The target is a DUF3783 domain-containing protein from Clostridium.

Target sequence: MENKSQVLIYGFTNDEISQIKETFNESKIPSILTLSESMAKMKINDIMEGKENLTDDTKLPDEKLVLFNNVSDKKIEKVIPAVIKISNKKPIFAVVTPVSINWSLKYLIEHMIDERSWYLKNNKK

Starting nanobody, numbered sequentially along the chain: QVQLVESGGALVQPGGSLRLSCAASGFTSDILLMRWYRQAPGKEREWVAGMNSFLGRISYEDSVKGRFTISRDDARNTVYLQMNSLKPEDTAVYYCNVFSDDEYWGQGTQVTVSS

Modelled complex:
């Protein structure tokens, strides 16, 4: 089973998406999937497989997300600064794992927000 | 004024060890990425290792895995690169790189691995 390199992005404007796609193409990341709030209840795995289970009754936090699947650390390290320069606010960055692949988009975003808060609290003196 | 100061570069024999330091000062925003790059004569600068607070990860270029270790001393606001089992192909100028609101580079420190 091939686990192809792809990146899922959420919460960017159309102009930002165009710039991100150019950046990722230059870094040889071949697949970018634009997510929408209608995918909030879908599992990450189902989204990546192209399944549809759209909803209009679930809200997502007002955040930007860049989610890497099977992207090398070298490529990730290169593209993160570029995406931050494109964006009007700092996105959440995450990788797909054997655990998170089974999370819904909503749960993943909320988990990352909680994890960011925990990290800030534990790094303060 | 943002400043990155590398130190610890030296001439060492193959199989030896060396510890590089990068002292960071003057940052008003959180430091989000801390990396080491290197540039050998006649080659492009290449990424070696990084600490990534966005992903909560430490990562290494394949050729240095198991030999190099990146670490951070929060009290001194310093990042280190411990280099073990050094090989002649590790000879390069090593650069500290930090990303906060912008990308910053140190001046570099020379590591030479030669018998």
């Amino acid at each position: 089973m091939e686990n192809k390199s792809q990146v899922l992005i959420y919460g960017f404007t159309n102009d930002e998406i165009s710039q991100i796609k150019e950046t990722f193409n230059e870094s040889k990341i071949p697949s970018i999937l634009t997510l929408s709030e209608s995918m909030a209840k879908m599992k990450i795995n189902d989204i990546m497989e192209g399944k549809e289970n759209l909803t209009d009754d679930t809200k997502l936090p007002d955040e930007k997300l860049v989610l890497f699947n099977n992207v090398s650390d070298k490529k990730i390290e290169k593209v993160i600064p570029a995406v931050i320069k494109i964006s009007n606010k700092k996105p959440i960055f995450a990788v797909v794992t054997p655990v998170s692949i089974n999370w819904s988009l909503k749960y993943l975003i909320e988990h990352m927000i909680d994890e960011r808060s925990w990290y800030l609290k534990n790094n303060k003196k | 004024q943002v400043q990155l100061v590398e130190s610890g570069g030296a001439l060492v024999q193959p199989g030896g060890s060396l510890r590089l330091s990068c002292a960071a000062s003057g940052f008003t925003s959180d430091i989000l990425l801390m990396r080491w790059y290197r540039q050998a004569p006649g080659k492009e600068r290449e990424w070696v290792a990084g600490m990534n607070s966005f992903l909560g990860r430490i990562s290494y270029e394949d050729s240095v895995k198991g030999r190099f270790t990146i670490s951070r001393d929060d009290a001194r606001n310093t990042v280190y690169l411990q280099m073990n089992s050094l090989k002649p192909e590790d000879t390069a100028v090593y650069y500290c790189n930090v990303f906060s609101d912008d990308e910053y580079w140190g001046q570099g420190t020379q590591v030479t691995v030669s018998s």

All structures and binding effects described here are predicted by computation, and none has been measured.

What does L32I/F54Y do to the starting template? The binder's Leu32 (CDR1) grazes target Lys90, and its Phe54 (CDR2) lies against target Ile80, Ile84, Lys90 and Phe93. Predicted affinity is about unchanged. Ile32 brushes Ile80, Ile84 and Lys90, while Tyr54 keeps only Phe93. Binder Arg35 loses its salt bridge to target Glu77, but framework Trp47 gains a hydrogen bond there, so the changes may offset each other.

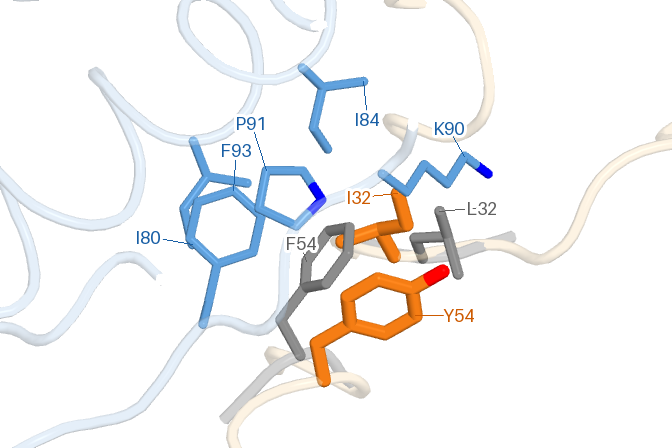
L32I/F54Y beside target Ile80, Ile84, Lys90 and Phe93, with old side chains gray, new ones orange and target residues blue. Each close-up shows one of several predicted models, with close polar atoms joined by dashes; the text follows the consensus of the predictions, so the two can differ.

How does L33R/L55M fare? Binder Leu33 (CDR1) rests on target Pro81, and Leu55 (CDR2) on target Ile76, Phe93, Ala94 and Val95. This candidate ranks lower, with no reliable binding geometry. A charged arginine may suit the nonpolar proline poorly, though either substitution could be responsible.

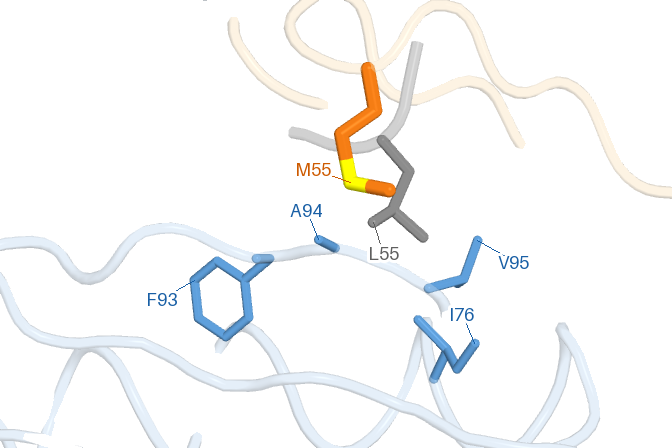
L55M, overlaid on the template's pose, with target Ile76, Phe93, Ala94 and Val95.

What if F54K replaces the binder ring that touches target Ile80, Ile84, Lys90 and Phe93? The candidate is predicted to bind more weakly and cannot be placed with confidence. Lysine probably brings an unwelcome positive charge to a greasy patch bordered by Lys90.

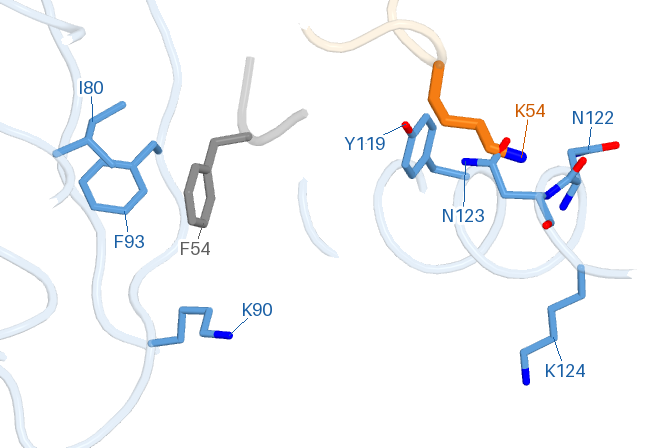
F54K, overlaid on the template's pose, near target Ile80, Lys90 and Phe93.

What follows from N52A/D102E? Binder Asn52 (CDR2) hydrogen-bonds to target Glu77, and Asp102 (CDR3) only skims target Lys85. The calculation disfavors the pair and yields no dependable pose. Alanine's side chain cannot make that hydrogen bond, a plausible cost that cannot be separated from the effect of Glu102.

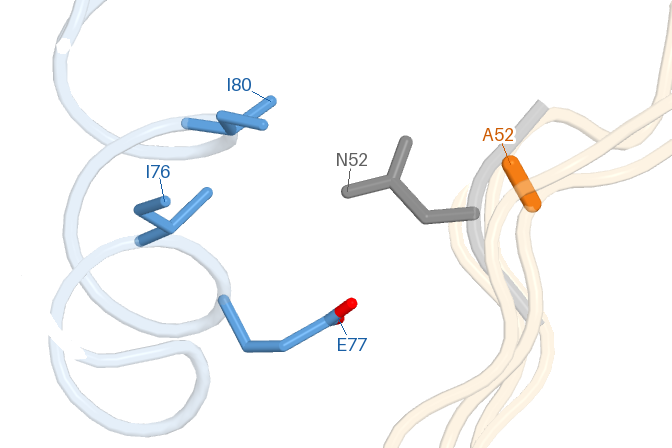
N52A, overlaid on the template's pose, with target Ile76, Glu77 and Ile80.

What happens with G56Y, at a CDR2 glycine that makes no consistent contact with the target? The substitution is expected to enhance affinity, and the candidate becomes the template. Tyr56 lies against target Glu115 and Tyr119, so its broad ring likely extends the interface onto a helical surface that glycine could not reach.

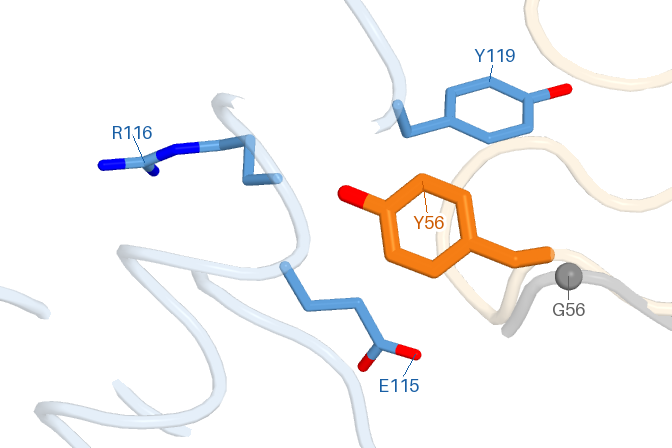
G56Y with target Glu115, Arg116 and Tyr119.

How does L55V compare, shortening the binder leucine that meets target Ile76, Phe93, Ala94 and Val95? It ranks about level, and the template stays. Val55 gives up Ile76 but retains the strand residues Phe93 to Val95, which may be enough in this setting. The hydrogen bond to target Glu77 passes from binder Asn52 to Trp47.

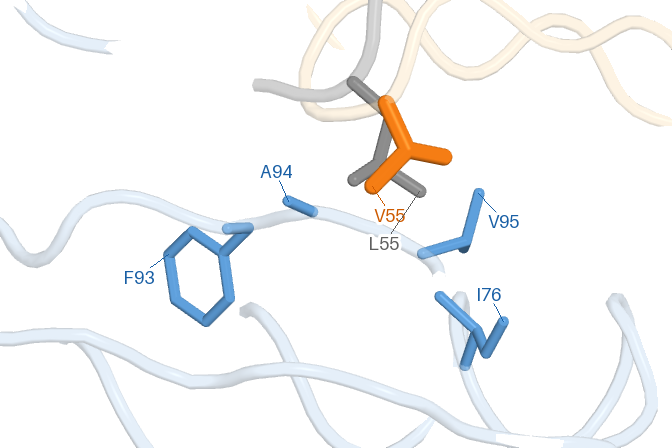
L55V with target Ile76, Phe93, Ala94 and Val95.

What is the effect of F99L, at the CDR3 ring covering target Pro81 and Ile84? Little change in affinity is predicted, so Phe99 remains. The binder shifts, bringing Leu99 and Leu33 against target Glu77 while Leu32 takes over Pro81 and Ile84. This rearrangement may compensate for the missing ring and for Arg35's lost hydrogen bond to the Glu77 backbone.

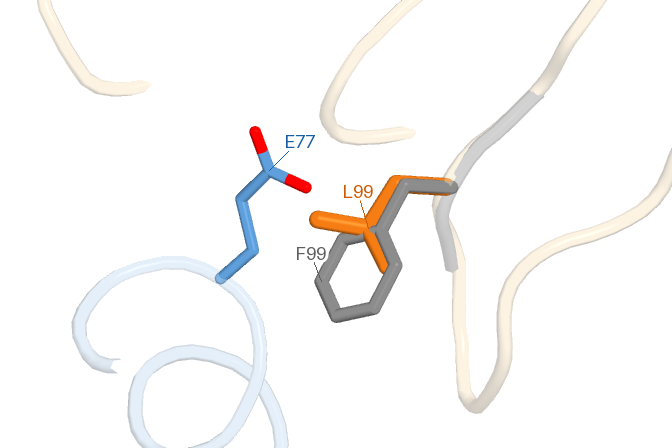
F99L near target Glu77, with the earlier binder superimposed on the new pose.

Where does F54A/D102K land? In this template, binder Phe54 contacts target Ile80, Ile84, Lys90 and Phe93, and Asp102 forms a salt bridge with target Lys85. The pair is strongly disfavored, and no trustworthy pose emerges. Removing most of a hydrophobic side chain and turning a charge attraction into a repulsion could both contribute.

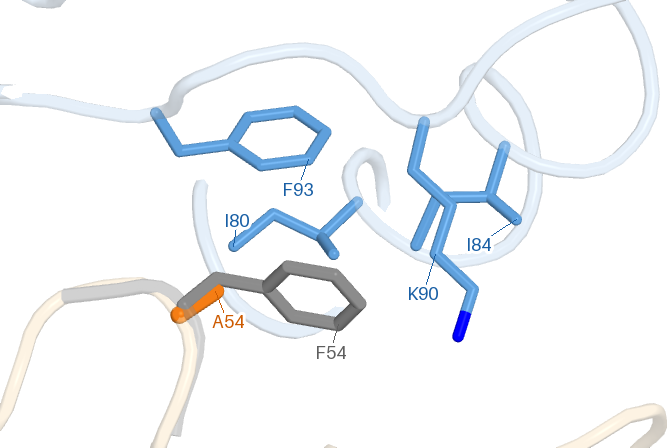
F54A with target Ile80, Ile84, Lys90 and Phe93.

What about L32D, at a CDR1 leucine that now has no stable contact with the target? This candidate is predicted to bind more tightly and takes over as the template. Asp32 forms a salt bridge with Lys90 in a target loop, apparently turning an idle position into a useful charge pair.

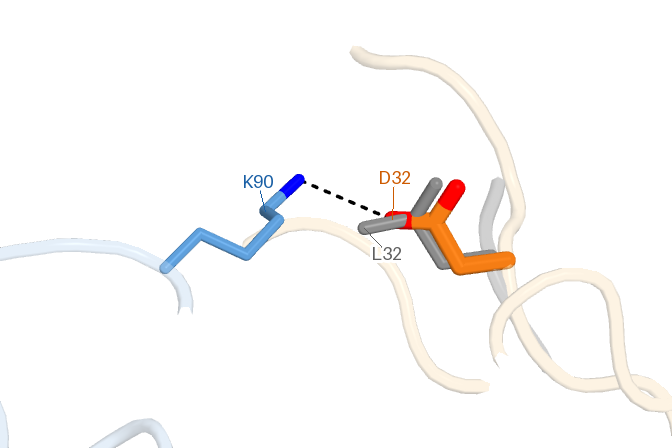
L32D with target Lys90.

How does G50L affect the template, whose CDR2 Gly50 only just reaches target Glu77? It is expected to reduce affinity sharply. Leu50 presses against Glu77, while binder Arg35 and Trp47 lose their packing there and Trp47 also leaves target Asp73. Although binder Ser59 gains a hydrogen bond to Asp73, the bulky nonpolar leucine seems to crowd out better partners for this acidic patch.

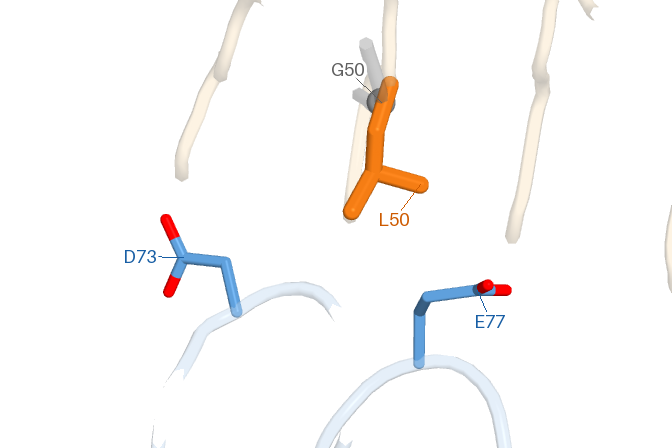
G50L with target Asp73 and Glu77.

What comes of D32P/S59Y? Binder Asp32 pairs with target Lys90, and Ser59 (CDR2) sits against target Asp73. The candidate ranks far lower, and its placement is uncertain. Proline cannot keep the salt bridge and may distort CDR1, while tyrosine may be too large beside Asp73; their separate effects are unknown.

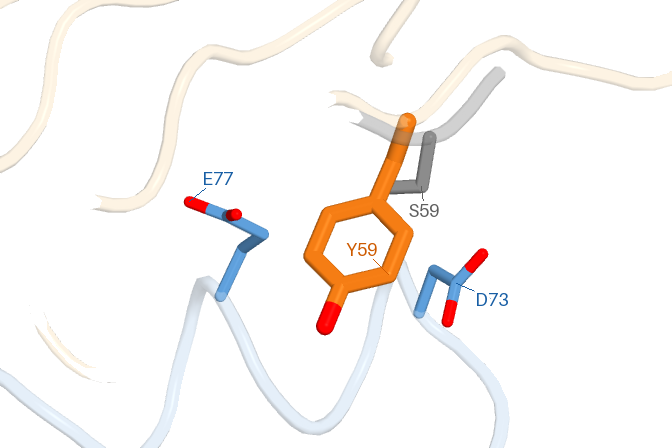
S59Y with target Asp73 and Glu77.

How does the calculation judge G50S/F54L? Binder Gly50 lightly contacts target Glu77, and Phe54 spans target Ile80, Ile84, Lys90 and Phe93. The pair is favored and is carried forward as the template. Ser50 nestles against Glu77 and hydrogen-bonds to it, while Leu54 keeps only Phe93. Binder Leu55 now reaches target Ile80, and Phe99 reaches target Lys85. A small hydroxyl plausibly suits the glutamate, but neither substitution can be credited alone.

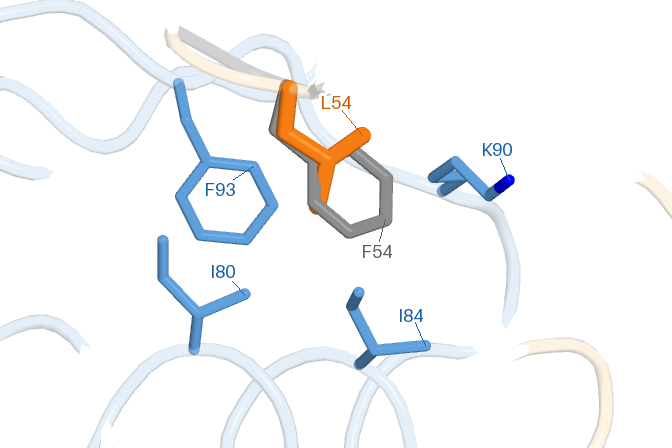
F54L with target Ile80, Ile84, Lys90 and Phe93.

What does L54R/F99M bring? Binder Leu54 leans on target Phe93, and Phe99 on target Pro81, Ile84 and Lys85. Much weaker binding is predicted, without a credible pose. Arginine may be repelled by target Lys90, and flexible methionine may replace the ring poorly, but this pair cannot distinguish those explanations.

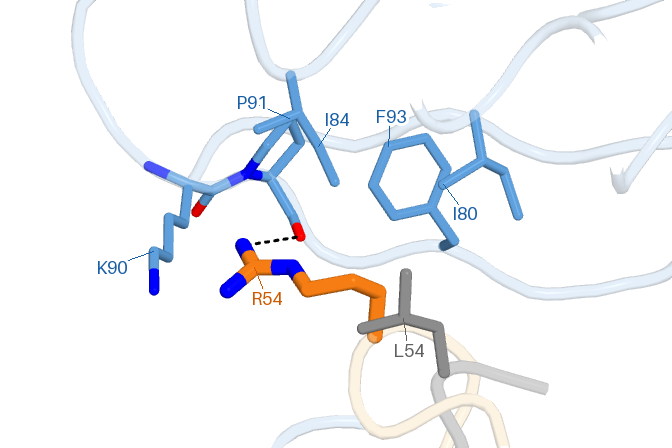
L54R with target Ile80, Ile84, Lys90 and Phe93.

How does L55V behave in the current template, where binder Leu55 touches target Ile80, Phe93, Ala94 and Val95? This time it is expected to reduce affinity greatly. Val55 holds the strand but misses Ile80; binder Trp47 also loses target Asp73, and Phe99 loses target Lys85. With Phe54 no longer covering Ile80, the longer leucine may have become necessary, which would explain why the same substitution was tolerated earlier.

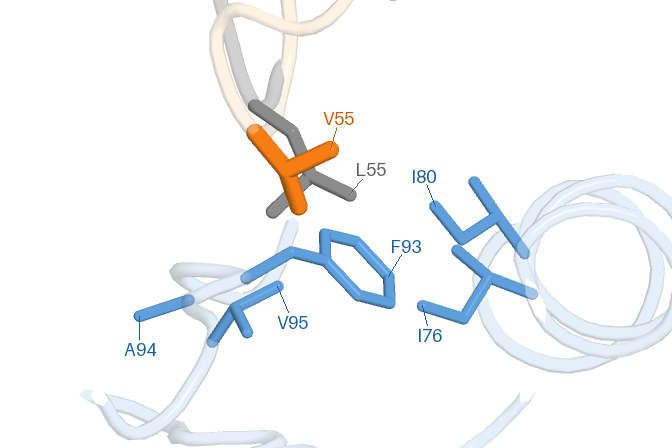
L55V with target Ile76, Ile80, Phe93, Ala94 and Val95.

What happens when F99W enlarges the binder ring lying on target Pro81, Ile84 and Lys85? The candidate ranks lower. Trp99 keeps Pro81 and Lys85 but loses Ile84, and the salt bridge from binder Asp102 to Lys85 disappears. The larger ring probably fits this stretch of helix less well.

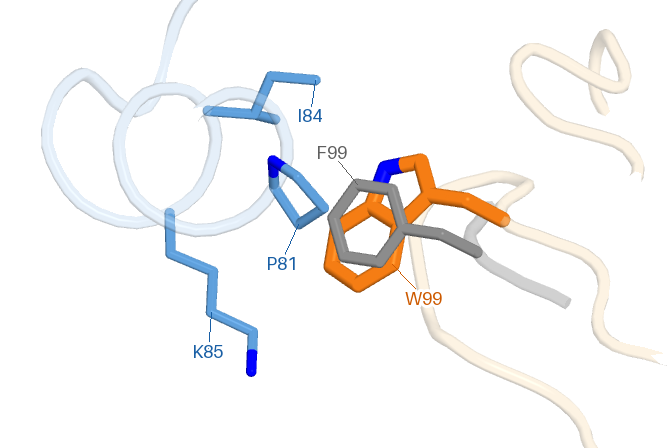
F99W with target Pro81, Ile84 and Lys85.

What does E103D do at a CDR3 glutamate that makes only glancing contact with target Lys85? The calculation shows no clear preference, and the template is retained. Asp103 forms a salt bridge with Lys85, but binder Asn52 loses its hydrogen bond to target Glu77. The changes may cancel, or Lys85 may gain little from a partner beyond binder Asp102.

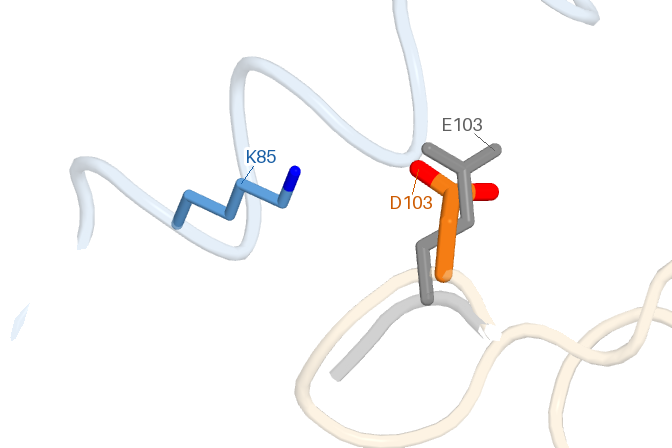
E103D with target Lys85.

How does L54R fare by itself, replacing the binder leucine against target Phe93? It is predicted to bind far more weakly. Arg54 still touches Phe93, but its positive charge lies close to target Lys90, making repulsion a likely cause. This substitution could by itself account for the earlier result with L54R/F99M.

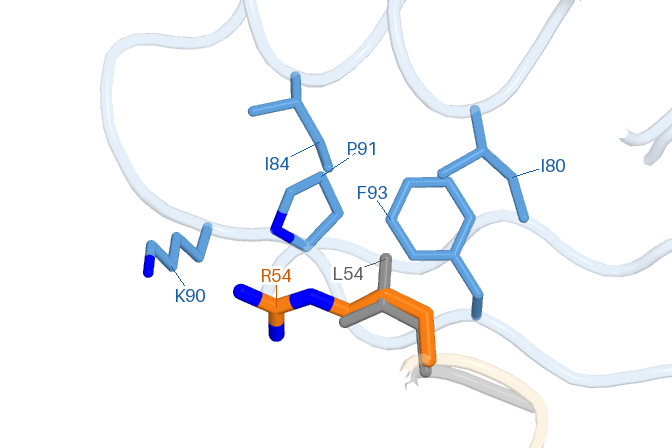
L54R with target Ile80, Ile84, Lys90 and Phe93.

And what if L54A trims that same binder leucine beside target Phe93? The calculation strongly disfavors it. Ala54 still contacts Phe93, and binder Asp30 gains a salt bridge with target Lys90. However, binder Arg35 loses its hydrogen bond to the target's Glu77 backbone, and Trp47 loses target Asp73 and Glu77. A methyl group may be too small to keep the binder seated as before.

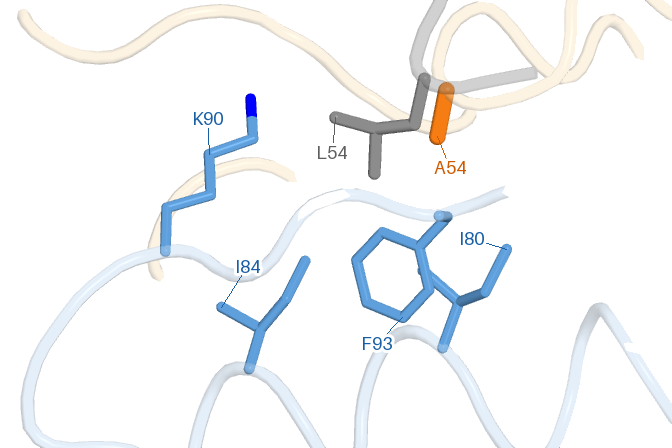
L54A with target Ile80, Ile84, Lys90 and Phe93.

The best design overall carries L32D/G50S/F54L/G56Y. It has a confidently modelled interface and is predicted to bind far more tightly than the starting nanobody.

Final sequence: QVQLVESGGALVQPGGSLRLSCAASGFTSDIDLMRWYRQAPGKEREWVASMNSLLYRISYEDSVKGRFTISRDDARNTVYLQMNSLKPEDTAVYYCNVFSDDEYWGQGTQVTVSS

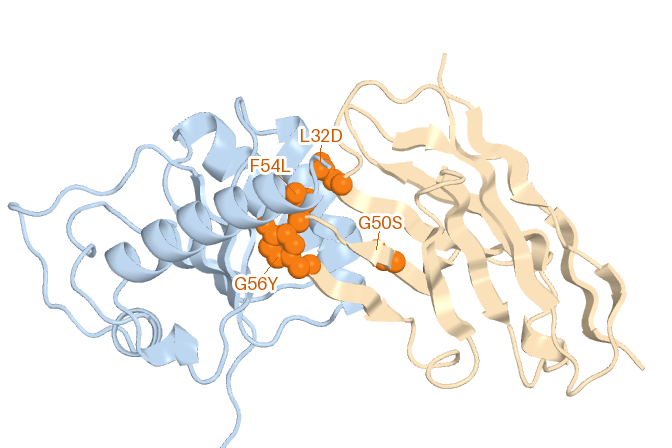
The final complex, with the target pale blue, the binder pale orange and side chains that differ from the start as orange spheres.

What, then, does this target want from a binder? The predictions favor substantial nonpolar side chains at binder positions 54 and 55, with leucines covering target Ile80 and the Phe93 to Val95 strand. Binder Leu33 and Phe99 cover the helix around target Pro81, and Tyr56 extends the interface to target Glu115 and Tyr119. Around this packing, the favored design meets target Glu77 with polar groups from Arg35, Ser50 and Asn52, supported by Trp47 and by Ser59 at neighboring target Asp73. Acidic binder residues at 32 and 102 pair with target Lys90 and Lys85.

The predictions argue against a positive charge or alanine at binder position 54, a bulky nonpolar residue such as leucine at 50, and tryptophan at 99. They also disfavor shortening Leu55 in the design carrying Ser50 and Leu54, so a substitution tolerated in one template needs checking again once its neighbors change.